Designing a nanobody against a bacterial plasmid stabilization protein

The target, a plasmid stabilization protein: MLYKIVLTRVAEKEYGYLFKHNRPIFERVKKALHSIALDPYQGKPLKLKLKGKWSYRVGMYRIIYSIDNNILTVFILDIGHRREVYR

The starting nanobody, numbered sequentially along its chain: QVQLQESGGGLVQAGGSLRLSCAASGTDLSLNINGWYRQAPGKERELVASIASGGRTAYADSVKGRFTISRDNAKNTVYLQMNSLKPEDTAVYYCAVLEWSDGPRFSQKLYWGQGTQVTVSS

Modelled complex:
């Protein structure tokens, strides 16, 4: 099933930052977003105060997202360095 | 200009096989999501198979085990191998590419081929 990808304002800001300042990681994030669009459940489900959200690792970066099956959409909530991104 | 050209459709008996091809120009299939869709008369266009830039594939339940999507990056071509064809597989098959912008802002655009007719007779 192919999911639509929608970036929040926070995630879009980080997406643009990577484009400008780290093209190798930017390209890997794009590939990860493609993979998530095809199967968002391949990521790691998060727990505790982030329950209901998912994480997908890209090197030392992490994509945090939520899945809405009613509208077949993945909301990309954050893209950031693993130590700086809420789980 | 992104252009997608399907080929390989035709008339085939139930139980037979066909291989569809989609040659692309103006975009690099290996960097984008590629898909095969189909539309039977009076029905909505439905996703049949897809392949991501990293090679991960996905299939509609109705075709799992019978159809295989693949990509030849050197030829910039995506394929759909269709085995054990059934009359309900009769449709126009469309190649599609979901291209994501190469820029600081996220955007996506869906491109379609012209379609190729597949007819499966009983």
């Amino acid at each position: 099933m192919l999911y639509k990808i929608v970036l929040t304002r926070v995630a879009e800001k980080e997406y643009g930052y990577l484009f400008k300042h780290n093209r190798p990681i930017f390209e890997r994030v794009k590939k990860a977003l493609h993979s998530i669009a095809l199967d968002p459940y391949q990521g790691k489900p998060l727990k505790l105060k982030l329950k209901g959200k998912w994480s997908y690792r890209v090197g030392m970066y992490r994509i945090i997202y939520s899945i809405d099956n009613n509208i077949l959409t993945v909301f990309i909530l954050d893209i950031g360095h693993r130590r700086e991104v809420y789980r | 200009q992104v252009q997608l050209q399907e080929s390989g459709g035709g008339l085939v008996q139930a139980g037979g096989s066909l291989r569809l091809s989609c040659a692309a120009s103006g975009t690099d299939l290996s960097l984008n999501i590629n898909g095969w869709y189909r539309q039977a008369p009076g029905k909505e266009r439905e996703l049949v198979a897809s392949i991501a830039s990293g090679g991960r594939t996905a299939y509609a339940d109705s075709v799992k085990g019978r159809f295989t999507i693949s990509r030849d990056n050197a030829k910039n071509t995506v394929y759909l191998q269709m085995n054990s064809l059934k009359p309900e597989d009769t449709a126009v098959y469309y190649c599609a590419v979901l291209e994501w912008s190469d820029g600081p802002r996220f955007s996506q655009k869906l491109y379609w081929g012209q379609g190729t007719q597949v007819t499966v007779s009983s």

All structures and effects on binding here are computed by a model, not measured.

Problem. The binder's Phe106, in CDR3, packs against the target's Ile5, Leu7 and Tyr15. Does F106L make this a weaker binder?

Solution. No, a stronger one is predicted, and we keep F106L. Leucine touches the same three residues, while CDR2 gains contacts with the target's Ser35 and Leu38. A smaller, more flexible hydrophobic side chain may let the whole binder settle closer.

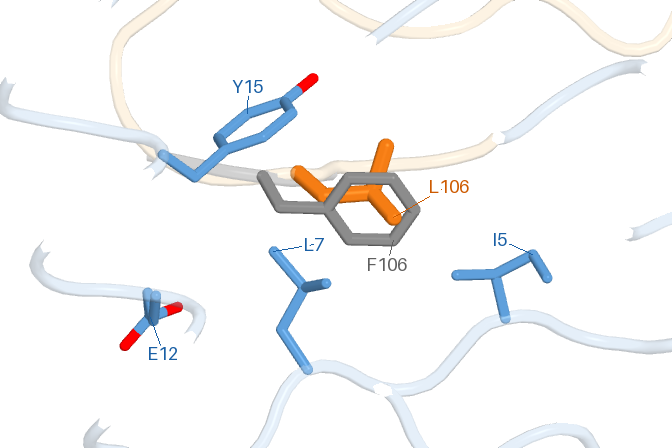
F106L by the target's Ile5, Leu7 and Tyr15, with the old side chain gray, the new one orange and target residues blue. Only one of the repeated predictions is pictured each time, with dashes for its possible hydrogen bonds; some don't hold up in repeat predictions, and the text doesn't count them.

Problem. Nearby, the binder's Pro104 rests on the target's Phe19 and shares a backbone hydrogen bond with its Gly16. May I ask whether P104I is bad news for binding?

Solution. Yes, very bad news in the prediction, so proline stays. Isoleucine touches the target's Gly16 and Lys20 but loses the hydrogen bond and the Phe19 contact. Proline's ring restricts the backbone and probably helps shape this loop.

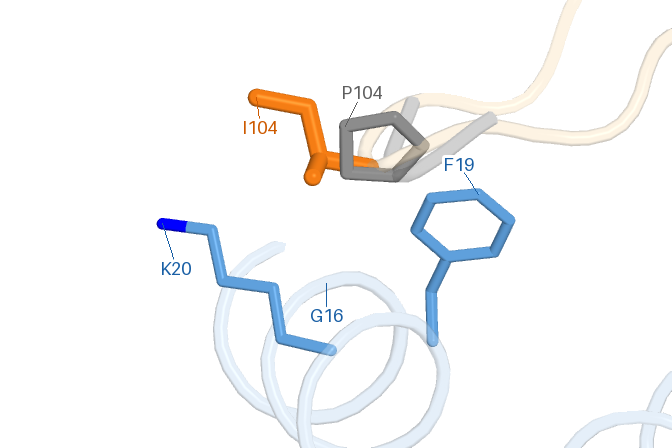
P104I by the target's Gly16, Phe19 and Lys20.

Problem. In CDR1, the binder's Asn32 only grazes the target's His34. How does N32S fare against the best design so far?

Solution. It is predicted to fare worse, and we discard it. Serine grazes His34 too, and the binder's Arg56 loses contact with the target's Ser35. These small changes do not clearly explain the result.

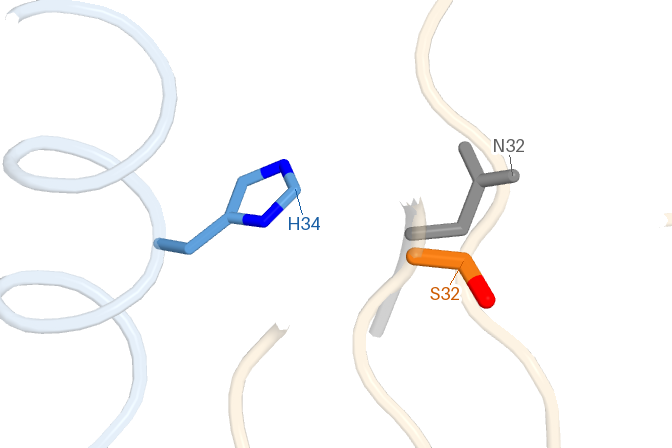
N32S by the target's His34.

Problem. The binder's Ser53, in CDR2, hydrogen-bonds to the target's His34. What is the effect of S53V on affinity?

Solution. Predicted affinity decreases, so serine stays. Valine lies against His34 but has no hydroxyl to bond with it. CDR3 gains some contacts, while CDR1 and CDR2 lose some with the target's His34 and Leu38. A small polar partner seems to suit this histidine.

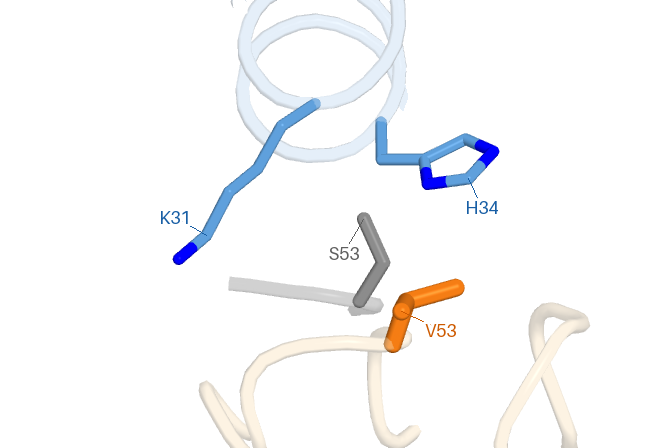
S53V by the target's Lys31 and His34.

Problem. The binder's Leu106 sits against the target's Ile5, Leu7 and Tyr15. Before we order L106H, does it hurt binding?

Solution. Yes, modelled binding suffers, and leucine remains. Histidine keeps those contacts and hydrogen-bonds to the backbone of the target's Ile5, but the binder's Gln108 loses its own bond to that backbone. One bond merely replaces another, and a polar ring probably suits this greasy patch less well.

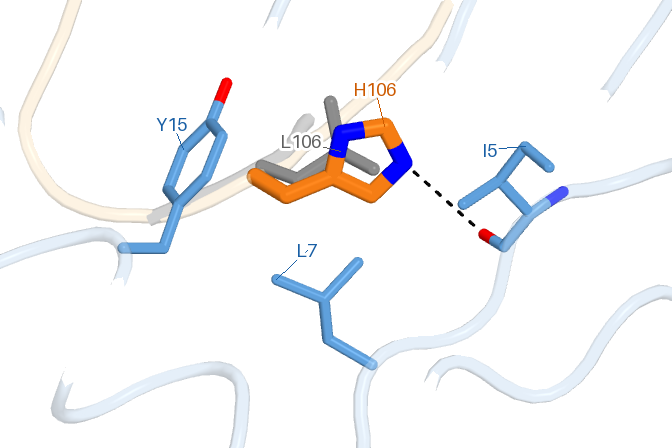
L106H by the target's Ile5, Leu7 and Tyr15.

Problem. This step combines I33E, R56K, A58M and L106Y. The binder's Ile33 touches the target's Leu2, His34 and Leu38, and its Ala58 also meets Leu38. Its Arg56 forms a salt bridge with the target's Asp39 and touches Ser35 and Gln42, while its Leu106 covers the Ile5 patch. Is the result a weaker binder?

Solution. Yes, far weaker by prediction, and we keep none of these. The model cannot place the binder reliably, so new contacts are unknown. Putting glutamate among leucines could be costly, but no single mutation can be blamed.

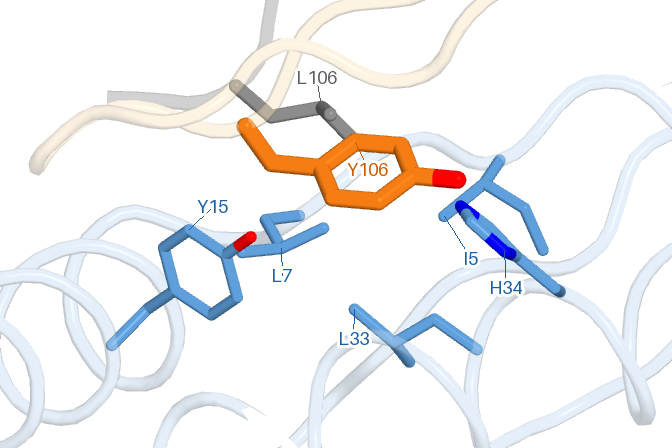
L106Y by the target's Ile5, Leu7, Tyr15, Leu33 and His34.

Problem. Consider R56S, S101V, D102R and L106I together. The binder's Arg56 pairs with the target's Asp39, its Ser101 brushes Lys30, and its Leu106 covers the Ile5 patch. Its Asp102 pairs with the target's Arg23, though close to the like-charged Glu27. Is this set bad news for binding?

Solution. Yes, the prediction is much worse, and the set is dropped. Again no trustworthy binding arrangement emerges. Removing both salt-bridging side chains may contribute, but the four effects cannot be separated.

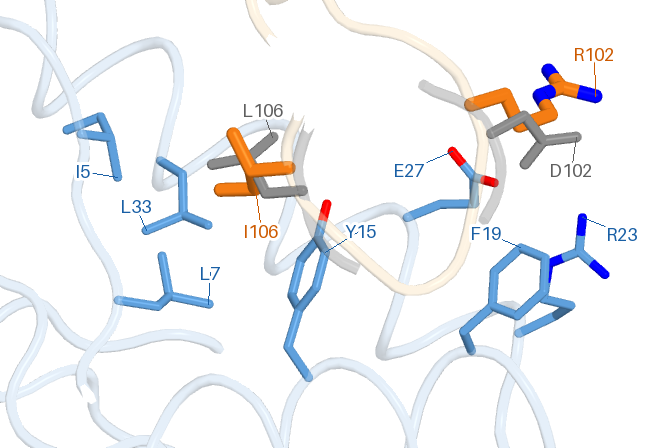
L106I and D102R with the target's Ile5, Leu7, Tyr15, Arg23 and Glu27.

Problem. At the base of CDR3, the binder's Leu98 makes only faint contact with the target's Leu2. How does L98V compare with the best design so far?

Solution. It fares better in the model, and we carry it forward. Valine's contact is just as faint, so the contacts offer no explanation. Its preference for extended backbone might steady the foot of the loop.

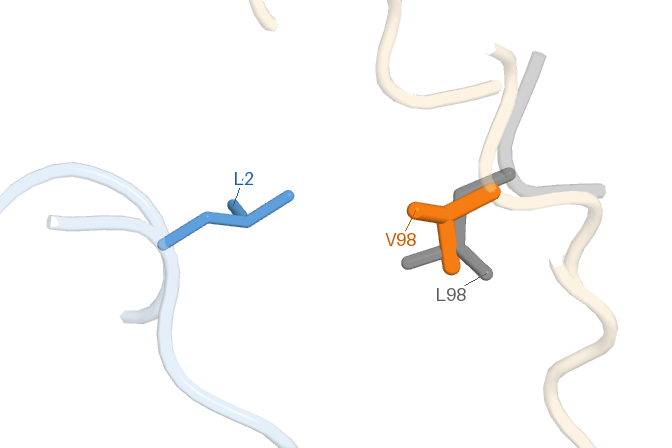
L98V by the target's Leu2.

Problem. The binder's Gln108, in CDR3, hydrogen-bonds to the backbone of the target's Ile5. Evaluate the effect of Q108L on affinity.

Solution. Computed affinity falls sharply, so glutamine stays. Leucine makes no lasting contact with the target. Ile5 lies in a strand, and its backbone probably needs a polar partner, which a hydrocarbon side chain cannot be.

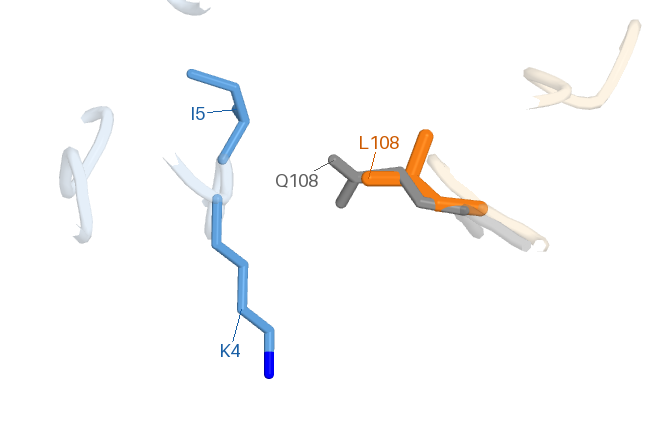
Q108L by the target's Lys4 and Ile5.

Problem. The binder's Ala58, in CDR2, touches the target's Leu38. Before A58W goes on the order sheet, does it hurt binding?

Solution. No, it is predicted to be essentially neutral, and we stay with alanine. Tryptophan keeps Leu38 and also reaches the target's Met1. There is apparently room for bulk, but extra contact need not bring a benefit.

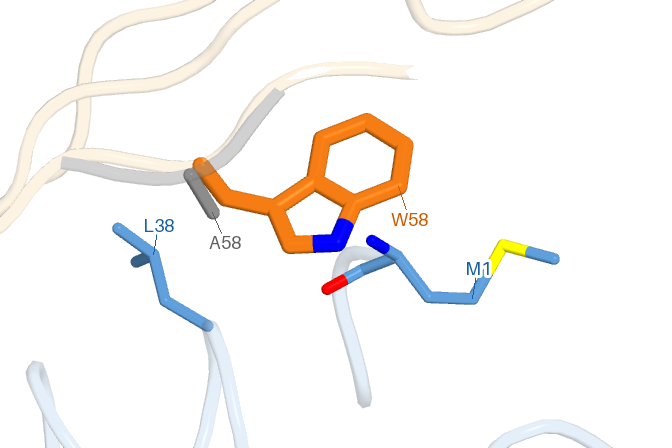
A58W by the target's Met1 and Leu38.

Problem. In CDR3, the binder's Gly103 skims the target's Tyr15, Phe19 and Phe26. Does G103P weaken binding?

Solution. No, it strengthens predicted binding and joins the best design so far. Proline nestles against all three aromatic rings and the target's Gly16. The binder's Asp102 leaves the target's Arg23 and Glu27 for Phe19, which the binder's Pro104 releases. Proline likely fills an aromatic hollow while stiffening the loop.

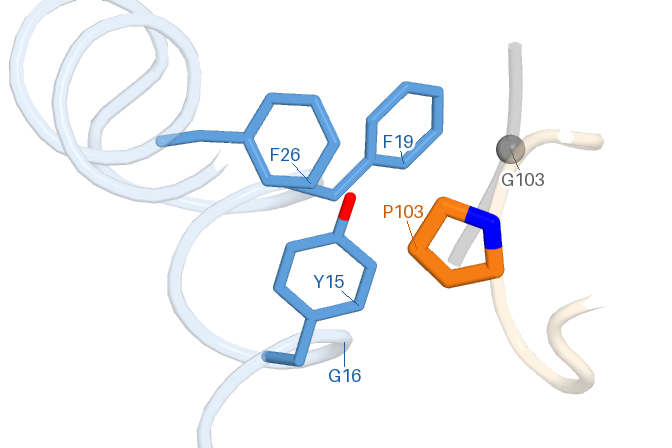
G103P by the target's Tyr15, Gly16, Phe19 and Phe26.

Problem. The binder's Arg105, also in CDR3, hardly touches the target's Glu12. Would R105S be bad news for binding?

Solution. Neither good nor bad, the model says, and this step is not adopted. Serine is equally marginal. Opposite charges that scarcely meet probably contribute little.

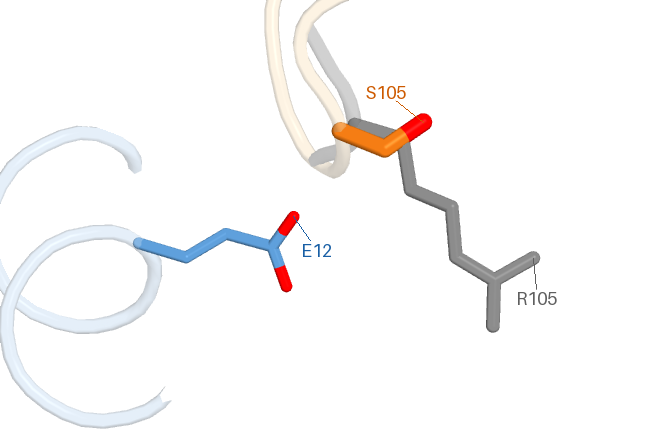
R105S by the target's Glu12.

Problem. With proline beside it, the binder's Pro104 now only brushes the target's Glu12. How does P104I fare in this setting?

Solution. Far worse by prediction, so proline stays. Isoleucine brushes Glu12 too, but the binder's Trp100, Asp102 and Pro103 lose contact with the target's Lys30, Phe19 and Gly16, respectively. Both attempts suggest that Pro104 matters by positioning its neighbors.

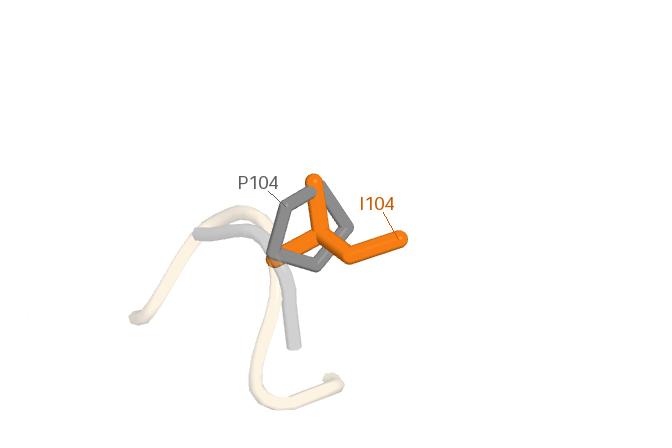
P104I, with no target residue close enough to be drawn.

Problem. Take S50T, R56P, A58G and L106D together. The binder's Ser50 and Ala58 touch the target's Leu38, its Arg56 bonds with Ser35, Asp39 and Gln42, and its Leu106 lies on Ile5 and Leu7. What happens to affinity?

Solution. Predicted affinity drops greatly, and all four are discarded. The model finds no dependable placement. A charge on the hydrophobic patch or a proline distorting CDR2 could be responsible, but neither is tested alone.

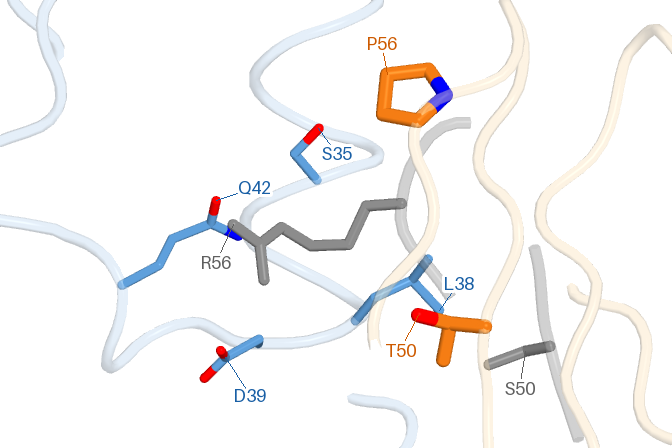
R56P and S50T by the target's Ser35, Leu38, Asp39 and Gln42.

Problem. The binder's Pro103 fits against the target's Tyr15, Gly16, Phe19 and Phe26. Before we order P103L, does it hurt binding?

Solution. Yes, modelled binding suffers badly, and proline remains. Leucine retains only Phe19. The binder's Asp102 shifts onto the target's Tyr15 and Phe26, and its Leu106 loses the target's Leu7. Since proline outdoes both glycine and leucine, a compact, rigid shape seems to matter more than hydrophobicity alone.

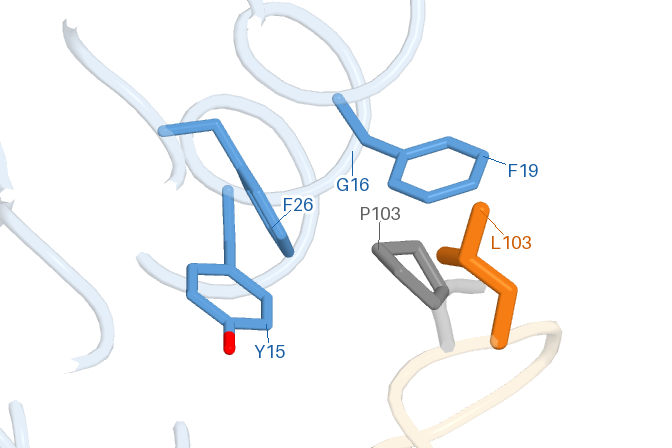
P103L by the target's Tyr15, Gly16, Phe19 and Phe26.

Problem. Now combine I33N, R56Y, R105S and L110Y. The binder's Ile33 touches the target's Leu2, His34 and Leu38, and its Arg56 bonds with Ser35, Asp39 and Gln42. Its Arg105 skims the target's Glu12, and its Leu110, in CDR3, has no stable contact. Do these make a weaker binder?

Solution. No, a stronger one is predicted, and we keep all four. The binder's Asn33 touches the target's Met1, His34 and Leu38 and hydrogen-bonds to the His34 backbone. Its Tyr56 lies against the target's Leu38, Asp39 and Gln42, hydrogen-bonding to Asp39, while its Ser105 stays marginal. The binder's Tyr110 and framework Tyr37 both bond to the backbone of the target's Met1, which its Val98 now touches. The added backbone bonds may explain the gain, but only R105S has been tried alone, with no clear effect.

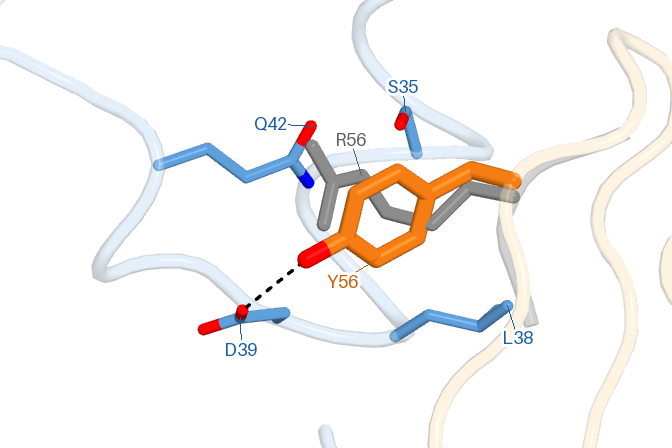
R56Y by the target's Ser35, Leu38, Asp39 and Gln42.

The best design overall carries I33N, R56Y, L98V, G103P, R105S, F106L and L110Y. It has a confidently modelled interface and is predicted to bind far better than the starting nanobody.

Its sequence: QVQLQESGGGLVQAGGSLRLSCAASGTDLSLNNNGWYRQAPGKERELVASIASGGYTAYADSVKGRFTISRDNAKNTVYLQMNSLKPEDTAVYYCAVVEWSDPPSLSQKYYWGQGTQVTVSS

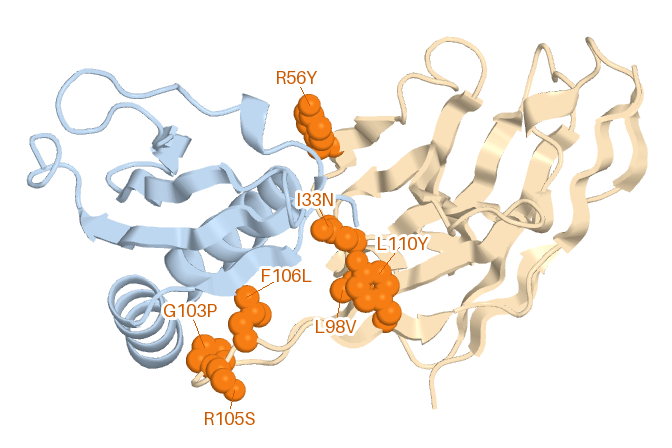
The final complex, with the target pale blue, the binder pale orange and side chains that differ from the start as orange spheres.

What, then, does this target want? In CDR3, the predictions favor proline at binder position 103 against the target's Tyr15, Phe19 and Phe26, with Pro104 apparently holding the loop in shape. They favor leucine at 106 on the target's Ile5 and Leu7, and glutamine at 108 bonding to the Ile5 backbone. The binder's Trp100, never varied, spans the target's Ile5, Lys30, Leu33 and His34.

Elsewhere, they favor a small hydrogen-bonding residue at binder position 53 for the target's His34, along with Asn32 and Val98, whose advantages are unexplained. The binder's Asn33, Tyr56 and Tyr110 are favored as a group, offering hydrogen bonds to the target's His34, Asp39 and Met1. Binder positions 58 and 105 tolerate the changes tried singly.

The predictions argue against swapping either proline for a branched side chain, putting a polar ring at 106, or replacing the hydrogen-bonding groups at 53 and 108 with hydrocarbon.